# Editing a nanobody against dephospho-CoA kinase, residue by residue

The target is dephospho-CoA kinase from an unclassified member of the Betaproteobacteria, and the sequence shown may be one domain of it.

Target sequence: MKKNKISGNYPKVVILTGGIASGKSTVSAFFEEFNIEVIDMDKISYSLTTNDGKVLEKLREEFDAKFFKVDGSLNKEKVRNEIFLNKKLKLKLERILHPMIAKEAKLATLSAVGPYIVHVVPLWVEINKKRKSDIWKVVVVDCPENIQRIRAFKRSTKDAETFDRIKSHQVSRTARLAAADLIIDNDGSLESLREKSLKVHNYLLNNA

The binder is a nanobody, numbered here sequentially along its chain.

Starting binder sequence: EVQLVESGGGLVQAGGSLRLSCVASGIDLEIFIIAWYRQPPGNERDWVATIIADIKIYADSVKGRFTVSRDNAKNTLYLQMNSLEPEDTATYYCWDNANDIWGQGTLVTVSS

A model of the two together, with the target as the first chain:
Amino acid sequence: MKKNKISGNYPKVVILTGGIASGKSTVSAFFEEFNIEVIDMDKISYSLTTNDGKVLEKLREEFDAKFFKVDGSLNKEKVRNEIFLNKKLKLKLERILHPMIAKEAKLATLSAVGPYIVHVVPLWVEINKKRKSDIWKVVVVDCPENIQRIRAFKRSTKDAETFDRIKSHQVSRTARLAAADLIIDNDGSLESLREKSLKVHNYLLNNA
Amino acid sequence: EVQLVESGGGLVQAGGSLRLSCVASGIDLEIFIIAWYRQPPGNERDWVATIIADIKIYADSVKGRFTVSRDNAKNTLYLQMNSLEPEDTATYYCWDNANDIWGQGTLVTVSS
Repeated sequence: MKKNKISGNYPKVVILTGGIASGKSTVSAFFEEFNIEVIDMDKISYSLTTNDGKVLEKLREEFDAKFFKVDGSLNKEKVRNEIFLNKKLKLKLERILHPMIAKEAKLATLSAVGPYIVHVVPLWVEINKKRKSDIWKVVVVDCPENIQRIRAFKRSTKDAETFDRIKSHQVSRTARLAAADLIIDNDGSLESLREKSLKVHNYLLNNA
Repeated sequence: EVQLVESGGGLVQAGGSLRLSCVASGIDLEIFIIAWYRQPPGNERDWVATIIADIKIYADSVKGRFTVSRDNAKNTLYLQMNSLEPEDTATYYCWDNANDIWGQGTLVTVSS
């Protein structure tokens, strides 16, 4: 029997992912209602790029001063807008951030309790070409592209323009669905989304 | 408990058509990914078709002849097989990806 350092007493990890405006943050909130610990990679990223520390210091060394606010924290909007136009900049940012986000997520997972742990990873399929052995299940929140665009537009006109730019850098919906173990189909109804999330939760509980 | 029950197999002449059904219980086809496989006599199981949400994917050998579909209200997956050929002779199975569970299979025999 082969031992794996990551899989020793490591909890069962469920990846929750989906495209832009798919509803994955709403689904993650339902899992929190179900008393499942949720580790959100965007919250970790925000913390790492806002709080003083090694990550922010390295970003200041590697990136133009224009990408930082007066208080020294990262201007996330300006960076996001620029990385969709500049592949080199995107790769540079990812090289610094992704290892540190992974480290913080692992530490949080080791201290978490529950029958399984949810990691919200918006770009999981784009980053991970091959499933790691420490990932138990991949749950994809799916939403047809026309609904995703409508939802982005309802939030703001700025979000609709941002949607088109972000969408150009995401994998196809087909590729995302092909990576899934389970699907939560967001047809626009909040009640339906909650019911499907509960069904997935019950499956995960019964098999954890 | 998860169960998959295939039906609709039988003997059909080349050029004919059959429609297979796979009734699922214990899982929701809206959430779970169920695929069609087939096992020709003396061979391993081969993937045939999968429906994922509204996307339908087929093996090259059946494209244009087979259509996968589902009825979520009946929790049933279908395989419409047209223009059948003797090489389509096999036991056809449903497979639940998440639970790694197979149905009992339904035999399709295509005579020349």

Both the structures and the effects described here are computed, not measured: each effect is read from how a structure prediction model scores the interface.

## CDR3 and the acidic end of CDR1

The first variant carries two edits, A to M at position 53 and A to Y at position 98. In the parent sequence, A53 in CDR2 makes only light contact with the target's D142, R173, L177 and I183, while A98 in CDR3 uses its backbone to hydrogen-bond with the target's K137 and Y203. From what the model says, this pair of edits likely diminishes binding, so the parent sequence stays as it is. The model doesn't settle on a placement for either new side chain, so no contacts explain the result. Both replacements are much bulkier than alanine, which may be part of the problem, but the two effects can't be separated.

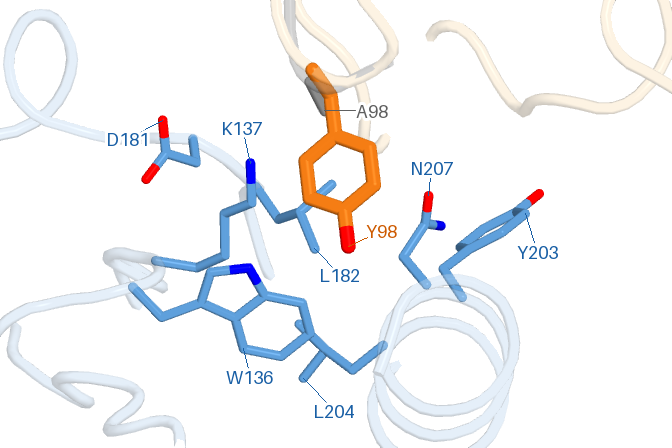
A to Y at position 98, with the old side chain in gray, the new one in orange and target residues, including K137, D181, L182 and Y203, in blue. Throughout, dashed lines are the polar contacts of just the one model drawn; a bond that most other predictions lack is treated as absent in the text.

Another double variant pairs D to T at position 28 with N to S at position 97. D28, in CDR1, forms a salt bridge with the target's K199. N97, in CDR3, sits near the target's A180 and D181 without much contact. In this variant, the predicted interaction with the target is weakened, and the edits are not kept. Neither new residue is placed with confidence. Threonine has no charge to offer a lysine, so the lost salt bridge is a reasonable suspect, though the edit at 97 may contribute.

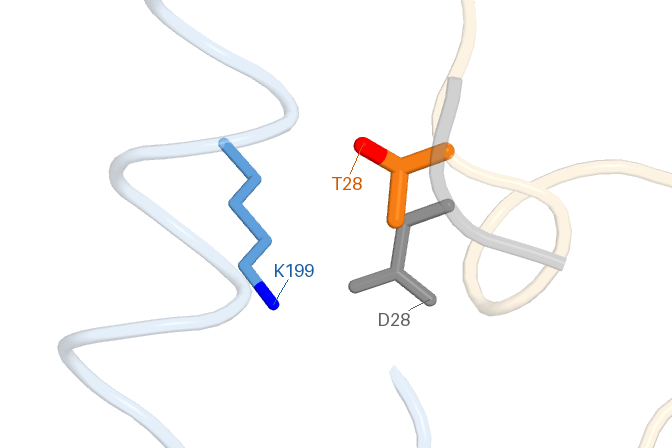
D to T at position 28, beside the target's K199.

Next come E to R at position 30 and I to F at position 31, neighbors in CDR1. E30 forms a salt bridge with the target's K196. I31 packs against the target's L182, K196, K199 and V200, and its backbone hydrogen-bonds with the backbone of I183. With both edits, the binder is predicted to bind the target much as the parent sequence does, and the parent is retained. R30 now sits near K199, a like charge, and the D28 salt bridge with K199 is gone. F31 keeps its backbone bond and most of its packing, losing L182. Elsewhere, the binder's I27 gains packing on Y203, N97 gains a hydrogen bond to the backbone of A180, and A98 trades its bond to Y203 for packing on D181. Gains and losses may roughly cancel.

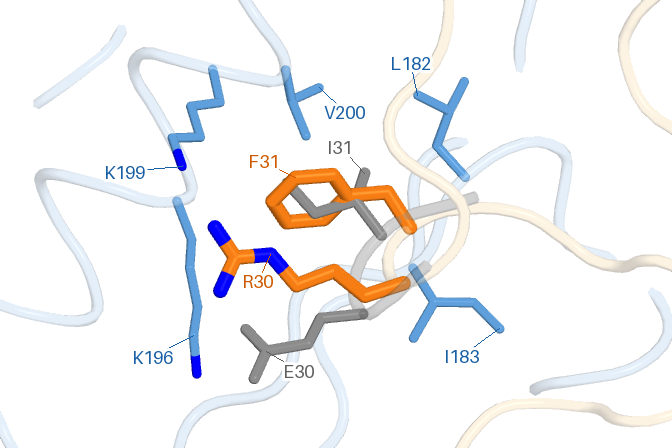
E to R at position 30 and I to F at position 31, with the target's L182, I183, K196, K199 and V200.

A single edit puts P in place of A at position 98, the CDR3 residue whose backbone bonds with the target's K137 and Y203. Set against the parent sequence, this variant is predicted to be far inferior in its binding, and it is dropped. No reliable contacts are modelled for P98. Proline lacks the backbone N–H that other residues have and is more rigid, so it probably suits poorly a position that works through its backbone.

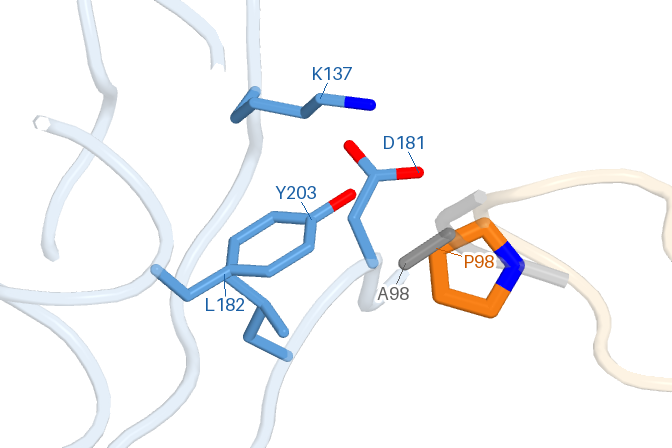
A to P at position 98, near the target's K137, D181, L182 and Y203.

## The center of CDR1 and its CDR2 neighbors

Here I becomes S at position 33 and D becomes G at position 54. I33, in CDR1, packs on the target's A180 and I183; D54, in CDR2, forms a salt bridge with the target's R173. The likely effect of the two edits together is that binding gets much weaker, and the parent sequence carries on. The new residues have no dependable placement. The variant gives up a greasy side chain and a charged one at once, and either loss could matter; this pairing can't say which matters more.

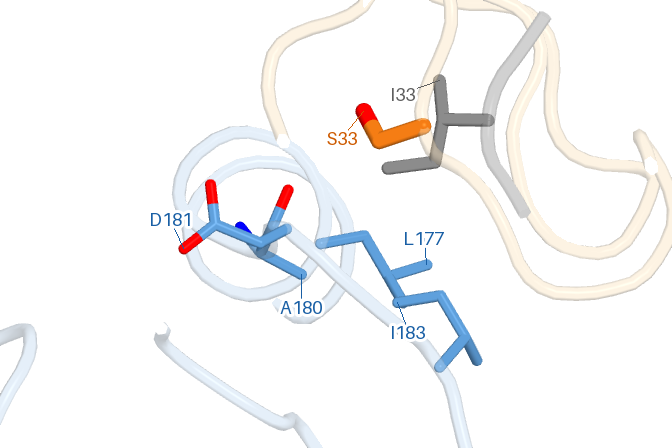
I to S at position 33, with the target's L177, A180, D181 and I183.

E to L at position 30 removes the acid that pairs with the target's K196. This variant is thought to leave the binder just as able to bind the target, and the parent sequence is kept. L30 does little more than brush the target's I183. The salt bridge seems to contribute little overall to the prediction, which agrees with the earlier variant carrying R here.

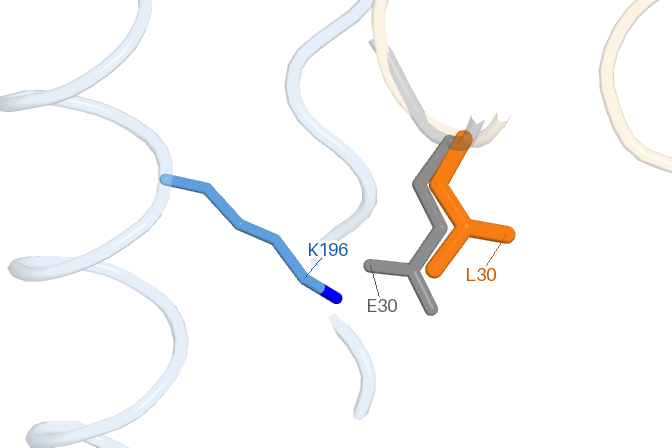
E to L at position 30, beside the target's K196.

A further pair combines I to Y at position 33 with A to K at position 53. The parent I33 packs on the target's A180 and I183, and A53 lies lightly against D142, R173, L177 and I183. From what the model says, the pair likely diminishes binding, so neither edit is carried forward. That is instructive, because K53 forms new salt bridges with the target's D142 and D185 and packs on I183, while Y33 hydrogen-bonds to the backbone of A178. The binder's E30 also pairs with K199, and N99 bonds with Y203. Against this, Y33 loses the packing of I33, I31 loses L182 and K196, and K53 lies close to the like-charged R173. The lost apolar packing may outweigh the new polar contacts.

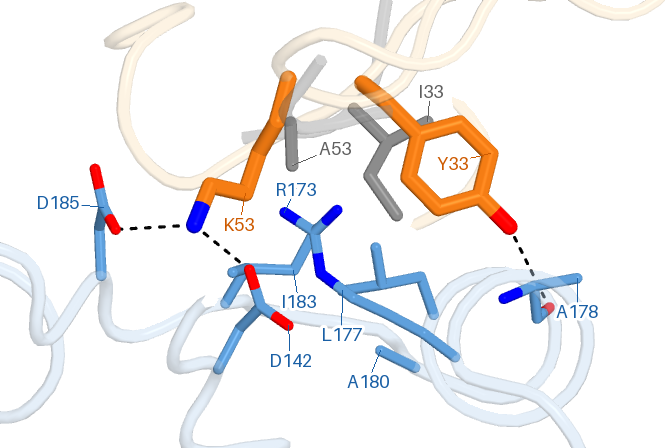
I to Y at position 33 and A to K at position 53, with target residues including D142, R173, A178, I183 and D185.

The edit N to K at position 97 changes a CDR3 residue that makes only slight contact with the target's A180 and D181. In this variant, the predicted interaction with the target is strengthened by a large margin, and N97K becomes part of the parent sequence from here on. The K97 side chain hydrogen-bonds to the backbone of the target's A178 and A180, and the neighboring N99 gains a hydrogen bond to Y203. Lysine's long side chain with a polar, charged end likely lets it reach backbone groups that the shorter asparagine leaves unused.

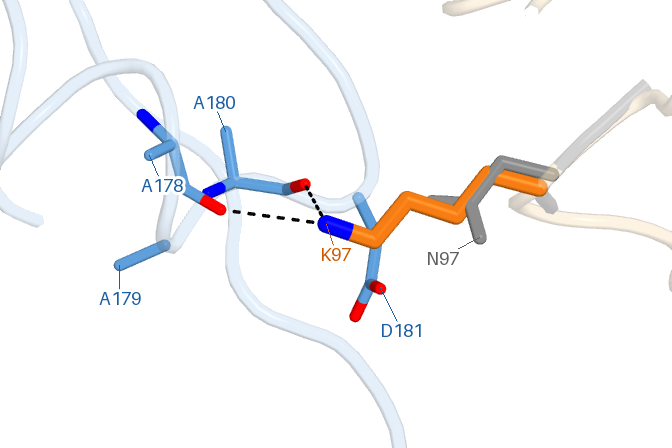
N to K at position 97, with the target's A178, A179, A180 and D181.

## CDR1 against the target's lysines and strand

This variant places D at both position 31 and position 98. In the new parent, I31 still packs on the target's L182, K196, K199 and V200 and shares a backbone bond with I183; A98 bonds through its backbone with K137 and packs on L182. With two aspartates here, the binder is predicted to hold the target far more loosely, and the parent sequence is unchanged. No firm contacts are modelled for either residue. Although lysines lie near position 31, a charged side chain also has to sit beside L182 and V200, which is probably costly. The edit at 98 may share the blame.

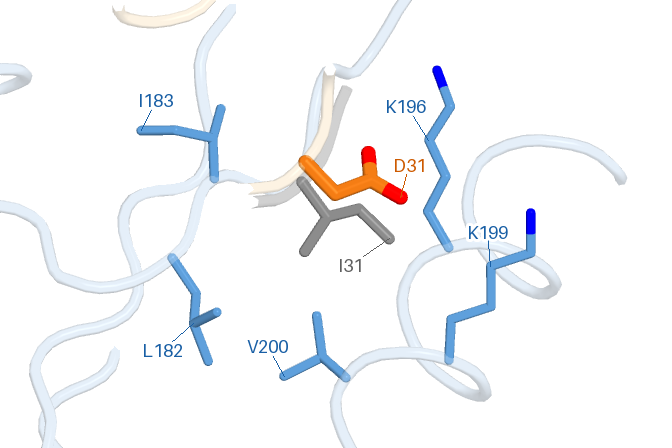
I to D at position 31, laid onto the earlier design's pose, with the target's L182, I183, K196, K199 and V200.

At position 33, I changes to T, alone this time. The isoleucine packs on the target's A180 and I183. Set against the parent sequence, the variant is predicted to be far inferior in its binding and is set aside. T33 keeps only a faint contact with I183, and the binder's I52 loses its packing on I183 as well. Threonine is smaller and more polar than isoleucine, so it likely fills this apolar spot poorly.

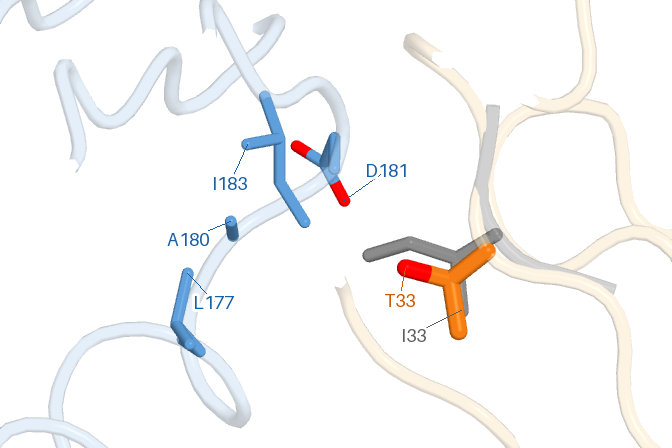
I to T at position 33, with the target's L177, A180, D181 and I183.

I to F at position 31 is now tested by itself, replacing the isoleucine that packs on L182, K196, K199 and V200. The likely effect is that binding gets neither stronger nor weaker, and the parent sequence keeps its isoleucine. F31 retains the backbone bond with I183 and the packing on K196, K199 and V200, but not on L182. E30 gains a salt bridge with K196 while D28 loses its own with K199; I27 gains Y203 and A98 gains D181, while I52 loses I183 and I55 loses L177. A large apolar side chain of either shape seems acceptable here.

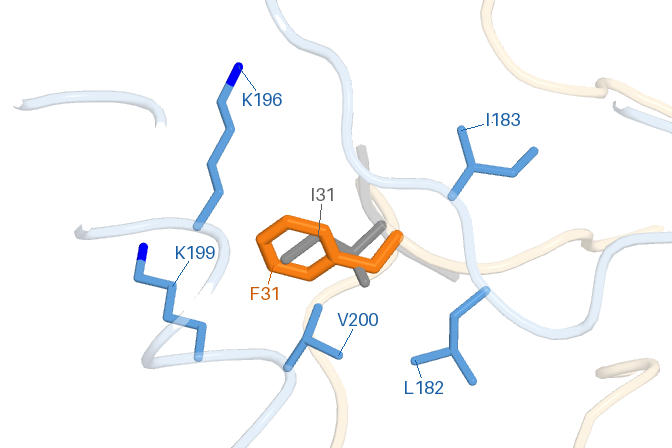
I to F at position 31, with the target's L182, I183, K196, K199 and V200.

Two CDR1 edits follow together, D to Q at position 28 and I to S at position 31. D28 holds its salt bridge with the target's K199, and I31 makes its usual packing and backbone contacts. The variant is thought to leave the binder far less able to bind the target, and the parent sequence stands. Q28 still packs on K199 but carries no charge. S31 keeps the backbone bond with I183 and adds one from its side chain to the same backbone, yet its apolar packing is gone. Hydrogen bonds alone apparently don't make up for the combined losses.

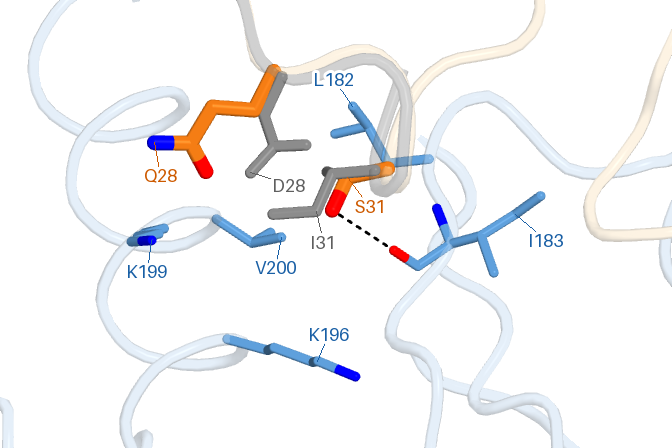
D to Q at position 28 and I to S at position 31, with the target's L182, I183, K196, K199 and V200.

## The CDR2 face and the CDR3 alanine

D to W at position 54 replaces the acid that forms a salt bridge with the target's R173. From what the model says, the edit likely diminishes binding, so D54 stays. W54 only grazes the target's D185, and the nearby I55 loses its packing on T174. Tryptophan brings size and aromaticity but no negative charge for the arginine, which is the likeliest reason.

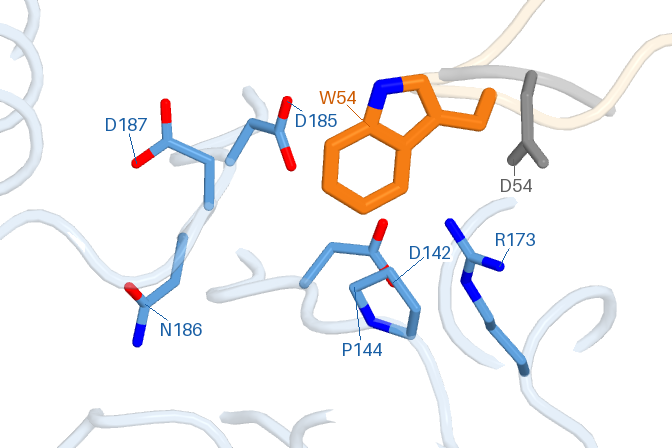
D to W at position 54, with target residues including D142, R173 and D185.

The same D54 is then changed to P, again removing the partner of the target's R173. In this variant, the predicted interaction with the target is greatly weakened, and the edit is not adopted. P54 has little contact with D142 and R173. E30 gains a salt bridge with K199, but that doesn't rescue the prediction. Proline, too, lacks the acid's charge, and its rigidity may add to the cost.

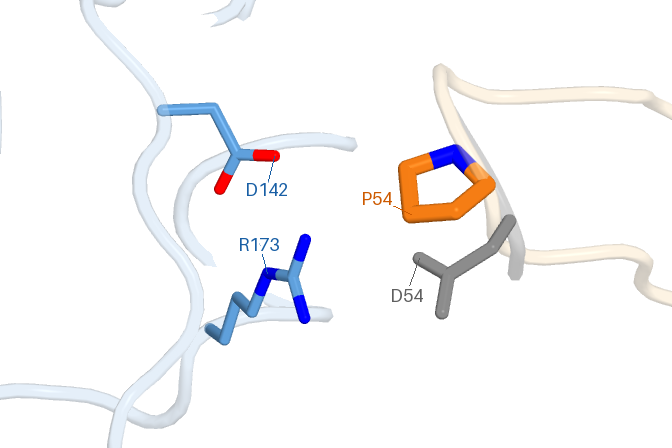
D to P at position 54, with the target's D142 and R173.

I to M at position 52 and A to W at position 98 are made together. I52, in CDR2, packs on the target's L177 and I183, and A98 pairs its backbone with K137 and packs on L182. With both edits, the binder is predicted to bind the target more loosely, and the parent sequence remains. M52 keeps L177 and gains A178 but loses I183. W98 packs broadly, on K137, D181, L182, L204 and N207, and D28 gains a backbone bond to Y203. However, A98's backbone bond to K137 is gone, and N99 no longer touches Y203. The contacts don't clearly explain the result; more packing is evidently not enough by itself.

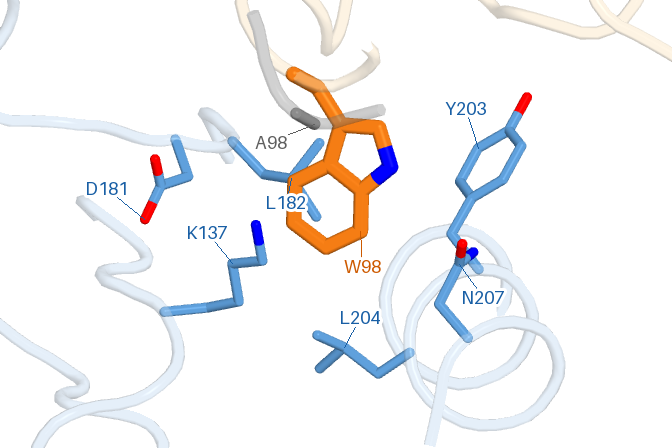
A to W at position 98, with target residues including K137, D181, L182, Y203 and L204.

At position 55, I becomes Y. The isoleucine packs on the target's R173, T174 and L177. Set against the parent sequence, the variant's predicted binding is found to be inferior, and I55 is kept for now. Y55 packs only on T174. The larger, partly polar tyrosine seems less suited than an aliphatic side chain to sit against L177.

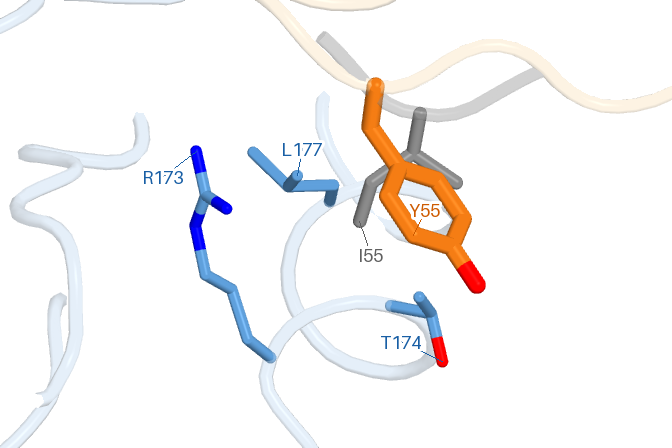
I to Y at position 55, with the target's R173, T174 and L177.

A to S at position 98 is a small change to the alanine that bonds through its backbone with K137 and packs on L182. The likely effect is that binding gets weaker, and alanine stays in the parent sequence. S98 keeps the backbone bond with K137, and its side chain gains a hydrogen bond to the backbone of D181, but the packing on L182 is lost. The added polarity may cost more here than the new bond returns.

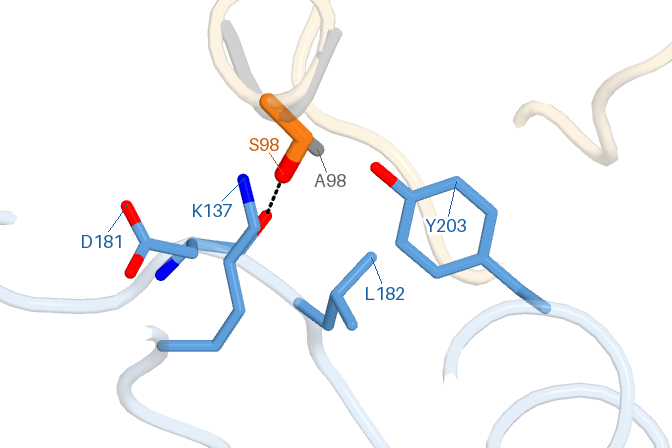
A to S at position 98, with the target's K137, D181, L182 and Y203.

A pair of CDR2 edits changes I to V at position 55 and I to Y at position 57. I55 packs on the target's R173, T174 and L177, whereas I57 has no steady contact with the target. The variant is thought to leave the binder better able to bind the target, and both edits join the parent sequence. V55 keeps T174 and L177 while giving up R173. Y57 hydrogen-bonds through its side chain to the backbone of T174 and packs on T174 and A178. The new tyrosine contacts are a plausible source of the gain, but the edits are not tested apart.

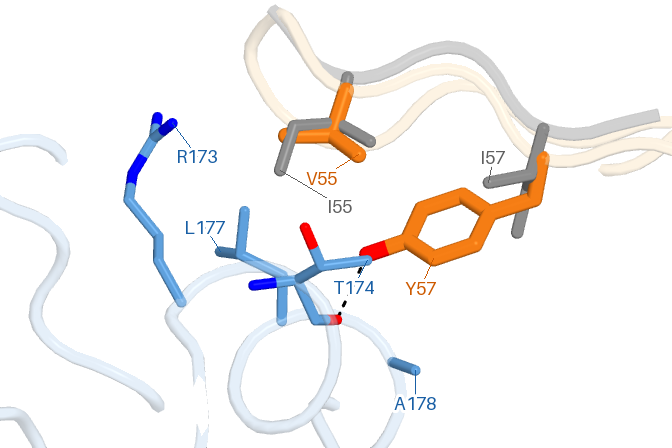
I to V at position 55 and I to Y at position 57, with the target's R173, T174, L177 and A178.

This last variant is the best design overall, predicted to bind far better than the starting one. It differs from the start by N97K, I55V and I57Y.

Final binder sequence: EVQLVESGGGLVQAGGSLRLSCVASGIDLEIFIIAWYRQPPGNERDWVATIIADVKYYADSVKGRFTVSRDNAKNTLYLQMNSLEPEDTATYYCWDKANDIWGQGTLVTVSS

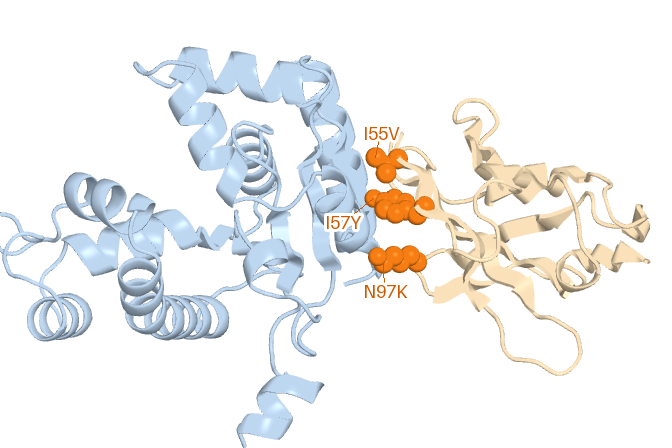
The whole final complex, with the target in pale blue, the binder in pale orange and the side chains that differ from the start as orange spheres.

## What this target wants from a binder

The predictions favor an apolar core with well-placed polar contacts around it. Position 33 wants an aliphatic side chain against the target's A180 and I183: threonine alone is costly, and serine and tyrosine also fare badly in combinations. Position 31 accepts isoleucine or phenylalanine beside V200 and the lysines, while serine and aspartate appear only in pairs that do much worse. At position 55, an aliphatic residue that keeps L177 looks preferable to tyrosine.

Charge matters by location. Position 54 favors aspartate opposite R173, since tryptophan and proline each weaken the prediction. Aspartate at 28 probably helps through K199, though it is never replaced alone. The acid at 30 looks dispensable.

In CDR3, lysine at 97 is the clearest gain, reaching the backbone of A178 and A180. Position 98 favors a small, apolar alanine: serine and proline each do worse alone, and larger or charged residues do worse in pairs. Tyrosine at 57 is promising, with its credit shared with valine at 55.

The predictions advise against polar replacements in the apolar core, and against judging an edit by the contacts it adds without counting those it removes.